# Side-Chain Preferences of a Minibinder for Entamoeba Peptidyl-tRNA Hydrolase

A tryptophan, the only one in its chain, marks the largely helical site considered here on peptidyl-tRNA hydrolase from Entamoeba. The binder is a 66-residue miniprotein with two helices joined by a loop.

Target sequence: MSETQQESLSQEKTTTTQPEEYKMVFCVRNDLKMGKGKIAAQCGHAVVECVLKSLQTQPDVLKYWHEHDQTKVALRVDSLEQILELEKQANQEGIVNGLITDLGRTQIAPNTITVLGIGPDTVSKINKITGHLKLLN

Starting binder sequence: SDDDDDDEEAWVQVIIAIVAETVVDIFLDDDDDGDGDDDDDEAIAAFLEDTYAIVLDYFRRRRRRR

The two are predicted to dock like this:
Amino acid sequence: MSETQQESLSQEKTTTTQPEEYKMVFCVRNDLKMGKGKIAAQCGHAVVECVLKSLQTQPDVLKYWHEHDQTKVALRVDSLEQILELEKQANQEGIVNGLITDLGRTQIAPNTITVLGIGPDTVSKINKITGHLKLLN
Amino acid sequence: SDDDDDDEEAWVQVIIAIVAETVVDIFLDDDDDGDGDDDDDEAIAAFLEDTYAIVLDYFRRRRRRR
């Protein structure tokens, strides 16, 4: 019965047959009032961290997300404490993530945490952590 | 293995493309006319070139181990 082995077949039938969607999310510190270009660069750093980590730990997930839209969503956080809590939750769920720290090229605040990248992973797993956040706009 | 090596080399270019798309998407998201600003384009290009070097070095180190 090909339908009876759903945990092995439908799950391992490559996530390509699952109805689930995949995304990557950027939690951006809106309280820092970063300009557009800085937000873009910090999200770019988050992409590098998340993709390189995914390539090592979840290459099939990374490949699927890349082949199926590469959905990326920028979300708003309003404090350092909020972004650190999200990182903790992503780690607890085993979801690839990367915490981006501004290295102080501005010298104003070395180690300023600016963006948390999460994923790529299933929308359902990521929404457990980020589904309550507003879009960055 | 050979599959991993081929995937990694392909992923260098894919990663740069993903980064470029992400930066462009964020830069344009604010209803601004960010398209066509020379300073922003140069900054994004320089960022991508630096990122490309970092990613390439990552895969080069992995090849050296195996």
């Amino acid at each position: 019965m090909s339908e009876t082995q759903q945990e092995s077949l439908s799950q391992e039938k490559t996530t390509t047959t699952q109805p689930e969607e995949y995304k990557m999310v950027f939690c951006v510190r809106n309280d820092l009032k970063m300009g557009k270009g800085k937000i873009a660069a910090q999200c770019g750093h988050a992409v590098v961290e998340c993709v390189l980590k995914s390539l090592q730990t979840q290459p099939d997930v990374l490949k699927y997300w890349h082949e199926h839209d590469q959905t990326k969503v920028a979300l708003r956080v309003d404090s350092l404490e909020q972004i650190l809590e999200l990182e903790k939750q992503a780690n607890q769920e085993g979801i690839v993530n990367g915490l981006i720290t501004d290295l102080g090229r501005t010298q104003i605040a070395p180690n300023t945490i600016t963006v948390l990248g999460i994923g790529p992973d299933t929308v359902s797993k990521i929404n457990k952590i980020t589904g309550h956040l507003k879009l960055l706009n | 293995s050979d599959d991993d090596d081929d995937d990694e080399e392909a992923w260098v270019q894919v990663i740069i493309a993903i980064v470029a798309e992400t930066v462009v998407d964020i830069f344009l998201d604010d209803d601004d006319d960010g398209d066509g600003d020379d300073d922003d384009d140069e900054a994004i290009a320089a960022f991508l070139e630096d990122t490309y070097a970092i990613v390439l070095d990552y895969f080069r180190r992995r090849r050296r181990r195996r």

Every structure and effect described below comes from computational prediction, with nothing measured in a laboratory. Each design is built on and compared with the parent sequence, meaning the best binder so far. All substitutions are in the binder.

## 1. Asp50Glu

Asp50Glu lengthens an acidic side chain in helix 2. The starting binder cannot be placed reliably on the target, so Asp50 has no assignable partners. The substitution is predicted to be neutral and is not retained. Placement remains uncertain with glutamate.

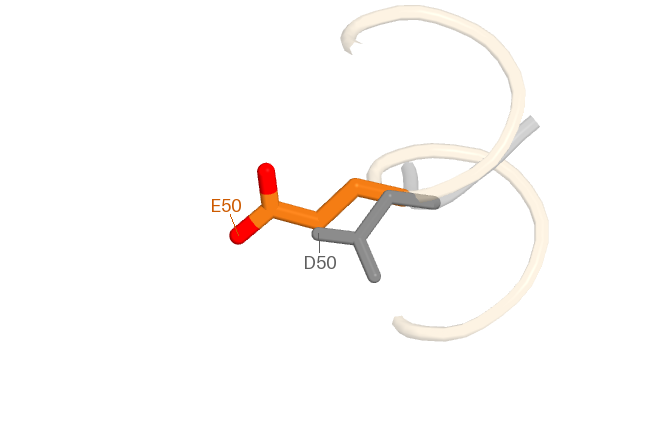
Asp50Glu, with the old side chain in gray and the new in orange; target residues, blue in close-ups, are too distant to appear here. These views use one predicted model apiece and draw its polar contacts as dashes; some don't hold up in repeat predictions, and the text doesn't count them.

## 2. Val14Gln + Asp29Asn

Val14Gln + Asp29Asn puts amides in place of a hydrophobic residue and an acid in helix 1, neither with defined contacts. The predicted effect is neutral, leaving the starting binder as the parent sequence. There is still no dependable interface to interpret.

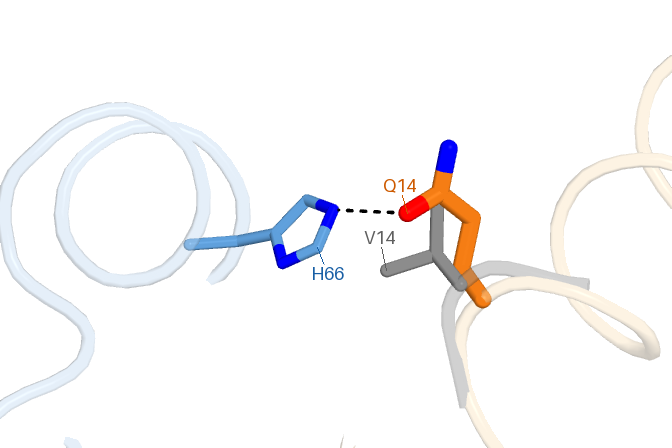
Val14Gln beside target His66.

## 3. Val14Phe + Thr22Ser + Asp30Leu

Val14Phe + Thr22Ser + Asp30Leu alters three helix 1 residues that have no established partners. The combination is predicted to be beneficial and becomes the parent sequence.

The binder now takes a defined position. Phe14 rests against target Leu62 and His66, Ser22 against target Val47 and Lys72, and Leu30 against target Lys36, Ile39 and Leu136. Phenylalanine and leucine plausibly anchor the helix by covering nonpolar surface at well-separated points, although no single substitution can be credited.

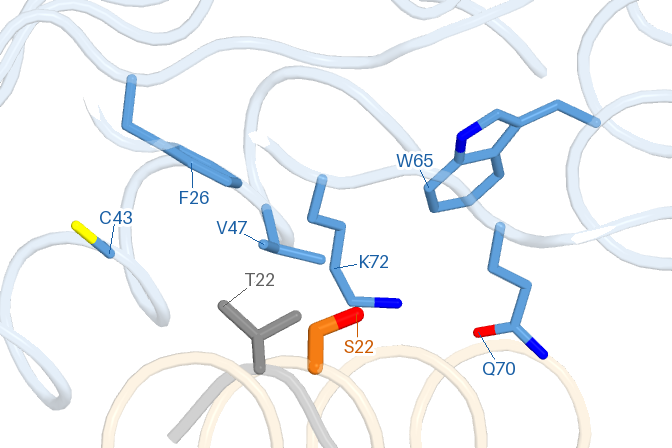
Thr22Ser among target Phe26, Cys43, Val47, Trp65, Gln70 and Lys72.

## 4. Phe14Tyr + Leu30Lys

Phe14Tyr + Leu30Lys adds a hydroxyl to the ring touching target Leu62 and His66, and a positive charge where leucine meets target Lys36, Ile39 and Leu136. Predicted to be strongly deleterious, the pair is discarded.

The binder loses its reliable placement. Lysine probably suits neither the hydrophobic patch nor the like charge of target Lys36, but burying the tyrosine hydroxyl could also be costly.

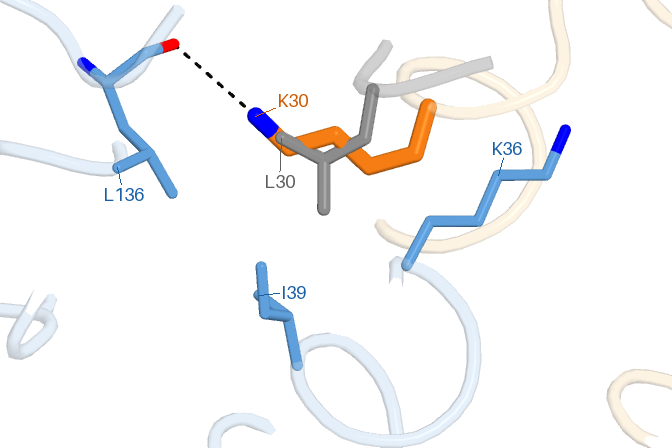
Leu30Lys with target Lys36, Ile39 and Leu136.

## 5. Glu8Asp

Glu8Asp shortens an acid early in helix 1 that has no persistent contact with the target. The prediction is neutral, and the parent sequence stands. Aspartate is equally unengaged and keeps the charge, which likely explains the indifference.

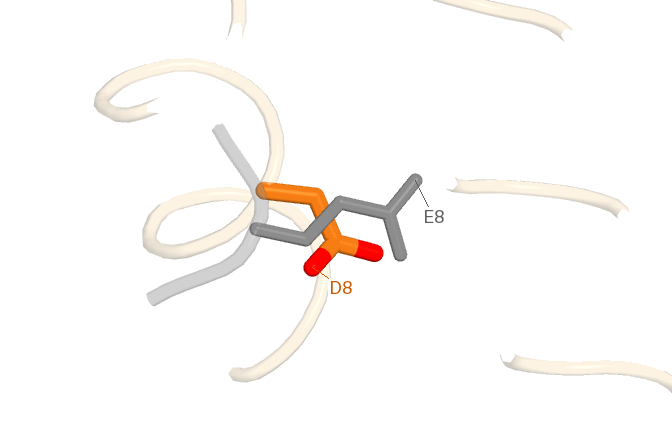
Glu8Asp, with no target residue near enough to draw.

## 6. Trp11Leu + Asp33Trp + Ile44Tyr

Trp11Leu + Asp33Trp + Ile44Tyr spans the binder. Trp11 in helix 1 lies against target Leu55, Asp33 in the loop forms a salt bridge with target Lys36, and Ile44 in helix 2 touches target Ala40. This design is predicted to be deleterious and is set aside.

No trustworthy binding arrangement emerges. Reduced nonpolar coverage, the missing charge pair and crowding by tyrosine are all possible causes.

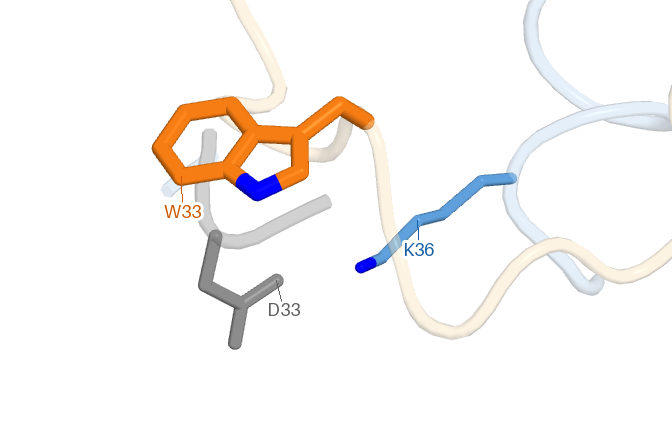
Asp33Trp near target Lys36, with the variant superimposed on the earlier design's pose.

## 7. Arg62Lys

Arg62Lys exchanges basic residues late in helix 2, where arginine only grazes target Gln56. The exchange is predicted to be neutral and is not adopted. Lysine makes the same marginal contact. Elsewhere, the salt bridge from binder Asp33 to target Lys36 disappears, suggesting that this bridge is dispensable by itself.

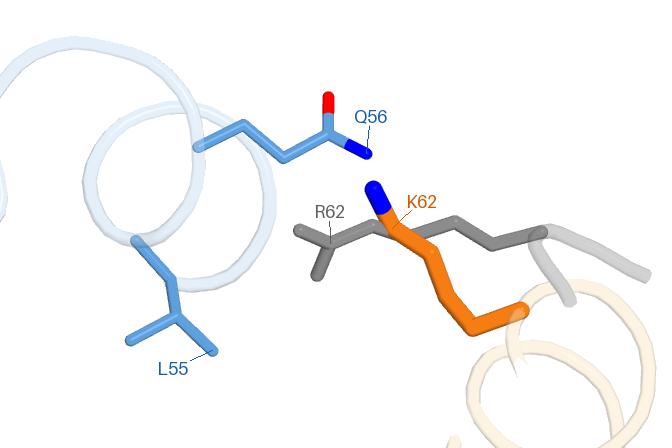
Arg62Lys alongside target Leu55 and Gln56.

## 8. Leu30Met

Leu30Met places a more flexible nonpolar side chain where leucine contacts target Lys36, Ile39 and Leu136. With the effect predicted to be neutral, leucine stays.

Methionine keeps these partners and adds a hydrogen bond from its backbone to target Lys36. Meanwhile, binder Ile26 loses contact with target Ala40, and binder Asp31 and Asp33 lose their bridges to target Lys36. The patch appears to accept either hydrophobic residue, with gains and losses perhaps cancelling.

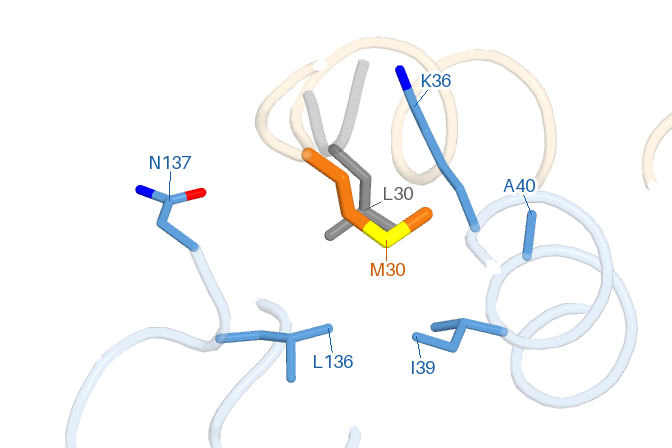
Leu30Met amid target Lys36, Ile39, Ala40, Leu136 and Asn137.

## 9. Glu21Arg + Glu42Gln

Glu21Arg + Glu42Gln replaces two acids: Glu21 in helix 1 hydrogen-bonds to target Gln70, while Glu42 in helix 2 has no lasting partner. Together the substitutions are predicted to be beneficial, and both enter the parent sequence.

Arg21 lies along target Gln70 and hydrogen-bonds to the backbone of target Asp69. Gln42 remains unengaged, and binder Asp33 loses its bridge to target Lys36. Arginine's long reach may outweigh its proximity to the positive target Lys72, although a contribution from Glu42Gln cannot be excluded.

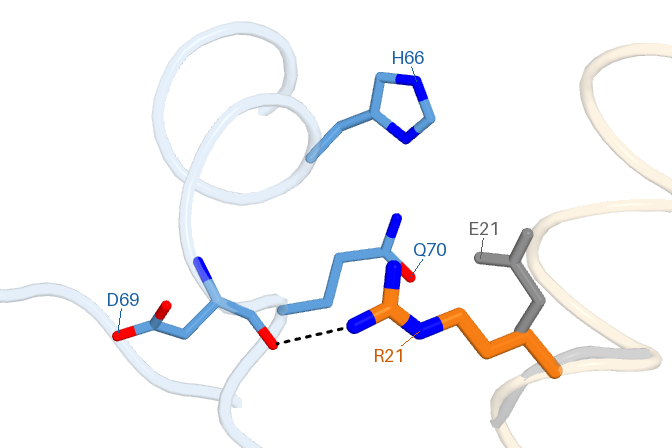
Glu21Arg with target His66, Asp69 and Gln70.

## 10. Asp25Pro + Asp35Ala + Asp40Glu

Asp25Pro + Asp35Ala + Asp40Glu changes three interface aspartates. Asp25 in helix 1 forms a salt bridge with target Lys72, Asp35 in the loop forms one with target Lys36, and Asp40 in helix 2 hydrogen-bonds to the backbone of target Gly37. The predicted effect is strongly deleterious, so none is kept.

The complex is no longer modelled with confidence. Two acids that paired with lysines are gone, and proline, lacking a backbone amide hydrogen, may distort helix 1. The individual costs cannot be separated.

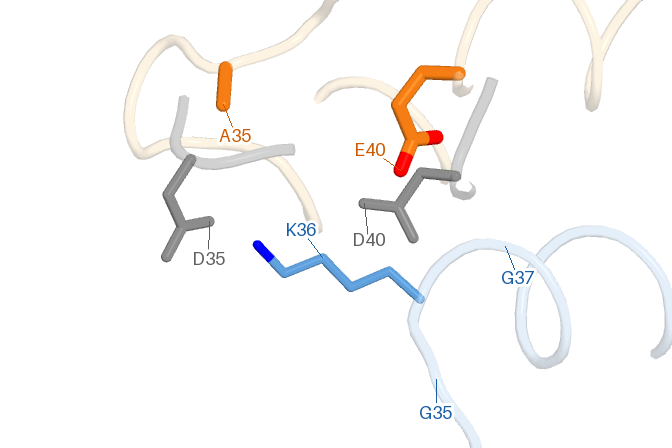
Asp40Glu and Asp35Ala near target Gly35, Lys36 and Gly37.

## 11. Asp40Val

Asp40Val removes the helix 2 carboxylate that sits against target Gly37 and hydrogen-bonds to its backbone. This substitution is predicted to be deleterious, and aspartate is retained.

Valine makes no sustained target contact. Binder Phe14, Tyr58 and Phe59 gain contacts with target Leu62, Gln56 and Leu55, respectively, but apparently do not compensate. Backbone amides near the start of a helix favor an acidic partner, a role that valine cannot fill, and this likely accounts for the penalty.

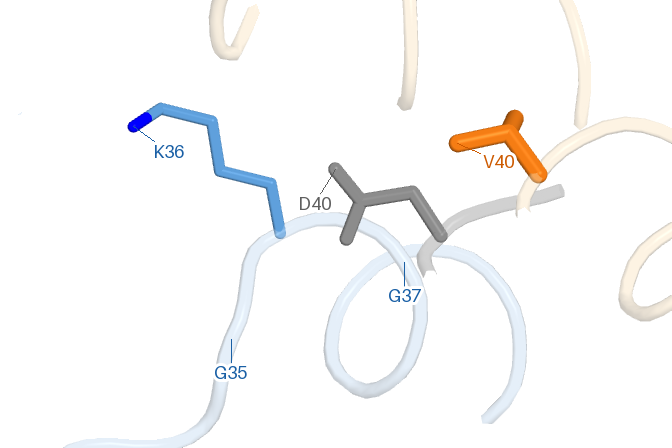
Asp40Val opposite target Gly35, Lys36 and Gly37.

## 12. Trp11Tyr

Trp11Tyr shrinks the helix 1 aromatic residue resting on target Leu55. The design is predicted to be neutral and does not replace the parent sequence. Tyrosine merely brushes that leucine, while the backbone of binder Asp29 gains a hydrogen bond to target Asn137. The full bulk of tryptophan seems unnecessary here.

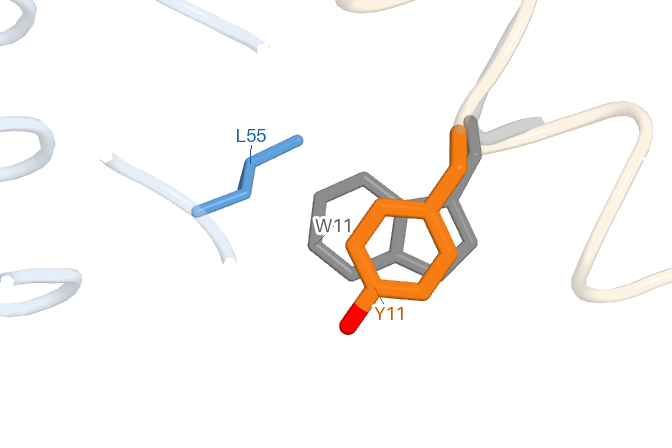
Trp11Tyr next to target Leu55.

## 13. Ile18Glu + Asp29Leu + Tyr58Phe

Ile18Glu + Asp29Leu + Tyr58Phe involves both helices. In helix 1, Ile18 nestles against target Val51, Trp65 and His66, and Asp29 skims target Lys72; in helix 2, Tyr58 contacts target Leu52. The set is predicted to be strongly deleterious and is dropped.

The binder's position becomes uncertain. Forcing glutamate into a largely nonpolar environment is the likeliest cause, since burying a charge strips away its water, but the other substitutions may contribute.

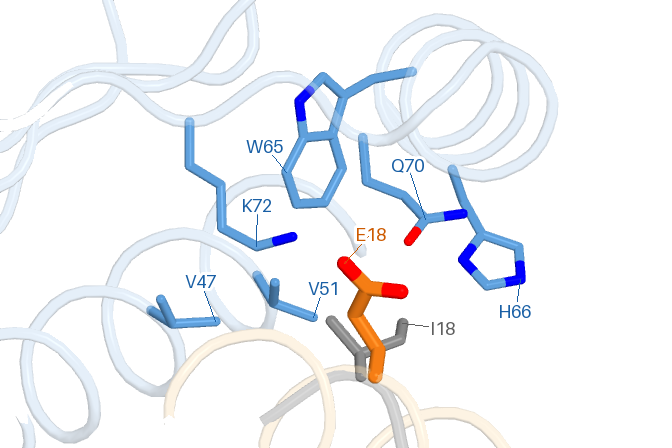
Ile18Glu among target Val47, Val51, Trp65, His66, Gln70 and Lys72.

## 14. Ile54Phe

Ile54Phe enlarges a helix 2 residue that scarcely reaches target His45. The change is predicted to be beneficial and is carried forward. Phe54 settles against target Val48, suggesting that the longer, flat side chain covers nonpolar surface beyond the reach of isoleucine.

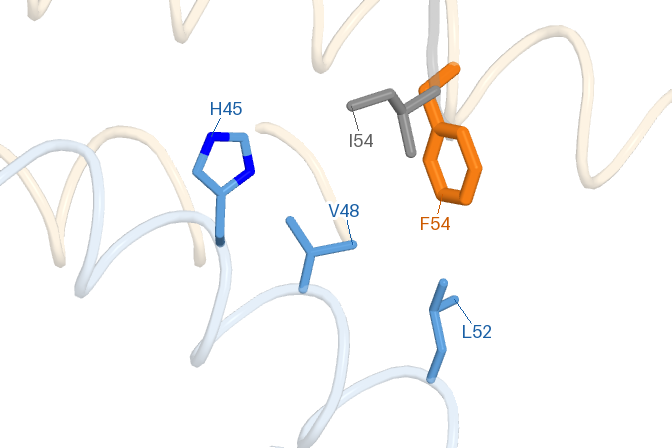
Ile54Phe with target His45, Val48 and Leu52.

## 15. Ile15Val + Leu30Glu + Arg62Gln

Ile15Val + Leu30Glu + Arg62Gln trims the helix 1 residue touching target Leu52, places an acid at the position facing target Lys36, Ile39 and Leu136, and removes the charge grazing target Gln56. A deleterious effect is predicted, and the parent sequence is unchanged.

Val15 contacts target Val51 and Leu52, and Gln62 remains peripheral. Glu30 touches only target Lys36, without forming a salt bridge. Lost hydrophobic packing at position 30 is a plausible cause, consistent with the lysine and methionine designs, although neither charged replacement is tested alone.

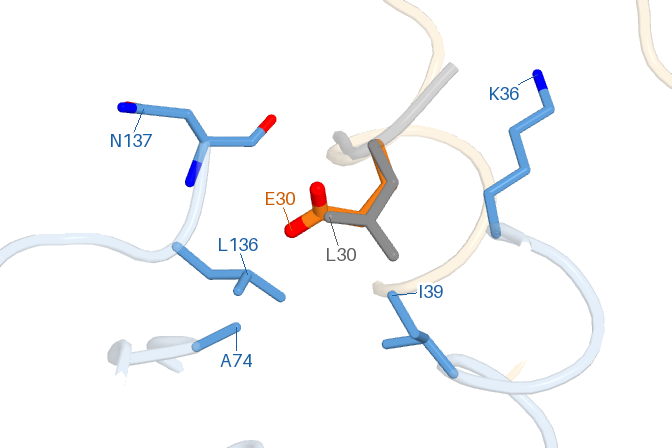
Leu30Glu with target Lys36, Ile39, Ala74, Leu136 and Asn137.

## 16. Val55Leu

Val55Leu extends a helix 2 side chain that has no consistent target partner. Predicted to be beneficial, it joins the parent sequence.

Leu55 reaches target Leu52. Binder Ile15 shifts from that leucine to target Val51, which binder Ile18 releases, and binder Asp50 gains a salt bridge with target Arg105. The extra carbon probably fills a hydrophobic gap, though the surrounding adjustments may share in the gain.

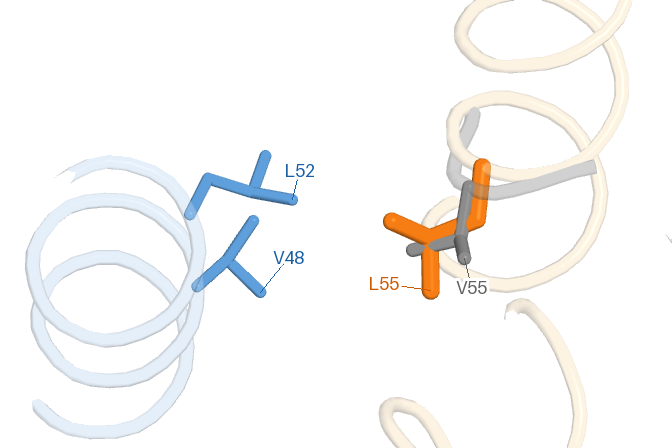
Val55Leu beside target Val48 and Leu52.

## 17. Asp25Glu

Asp25Glu lengthens the helix 1 acid that both lies against target Lys72 and pairs with its charge. The outcome is predicted to be neutral, so aspartate remains. Glutamate preserves the salt bridge without the close packing, suggesting that charge matters more here than length.

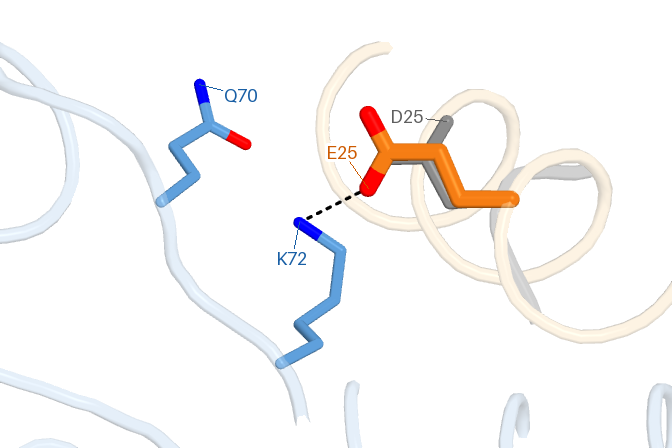
Asp25Glu near target Gln70 and Lys72.

## What the predictions favor

Design 16 is the best overall, with a predicted interface far better than that of the starting binder and a confidently modelled position. It carries Val14Phe + Glu21Arg + Thr22Ser + Asp30Leu + Glu42Gln + Ile54Phe + Val55Leu.

Final binder sequence: SDDDDDDEEAWVQFIIAIVARSVVDIFLDLDDDGDGDDDDDQAIAAFLEDTYAFLLDYFRRRRRRR

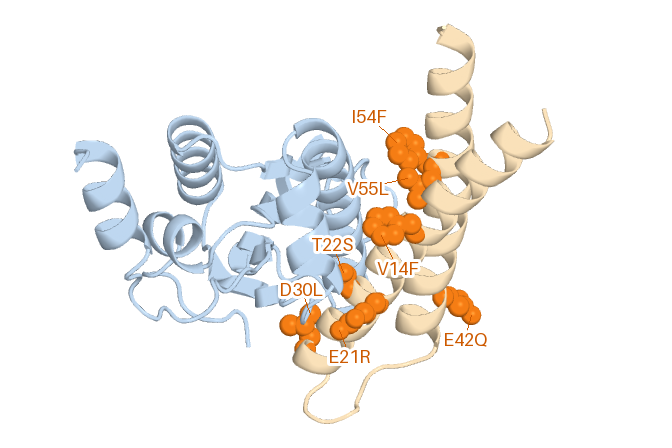
The whole final complex, with the target in pale blue, the binder in pale orange and side chains that differ from the start as orange spheres.

The predictions favor a broad hydrophobic face built from both binder helices. On helix 1, Phe14 and Ile18 cover the region around target Trp65 and His66, while leucine or methionine at position 30 covers target Ile39 and Leu136. Binder Ile15, Val19, Val23, Ile26, Phe27 and the small Ser22 fill out this face. On helix 2, Phe47 lies over target Ala41, Gly44 and His45, and Tyr58 meets target Leu52. The clearest individual gains come from Phe54 and Leu55, nonpolar side chains long enough to reach target Val48 and Leu52.

Around this face, the models favor complementary polar groups: binder Asp40 at the backbone of target Gly37, either acid at position 25 for target Lys72, loop aspartates near target Lys36, and binder Asp50 near target Arg105. Arginine at position 21 appears to suit the backbone of target Asp69, though its evidence comes from a paired substitution. Binder positions 8, 11 and 62 tolerate conservative changes.

The predictions argue directly against valine at position 40. Less certainly, because these substitutions occur only in combination, they disfavor a charge at position 30, an acid at position 18, proline at position 25, and the simultaneous loss of acids facing both target lysines.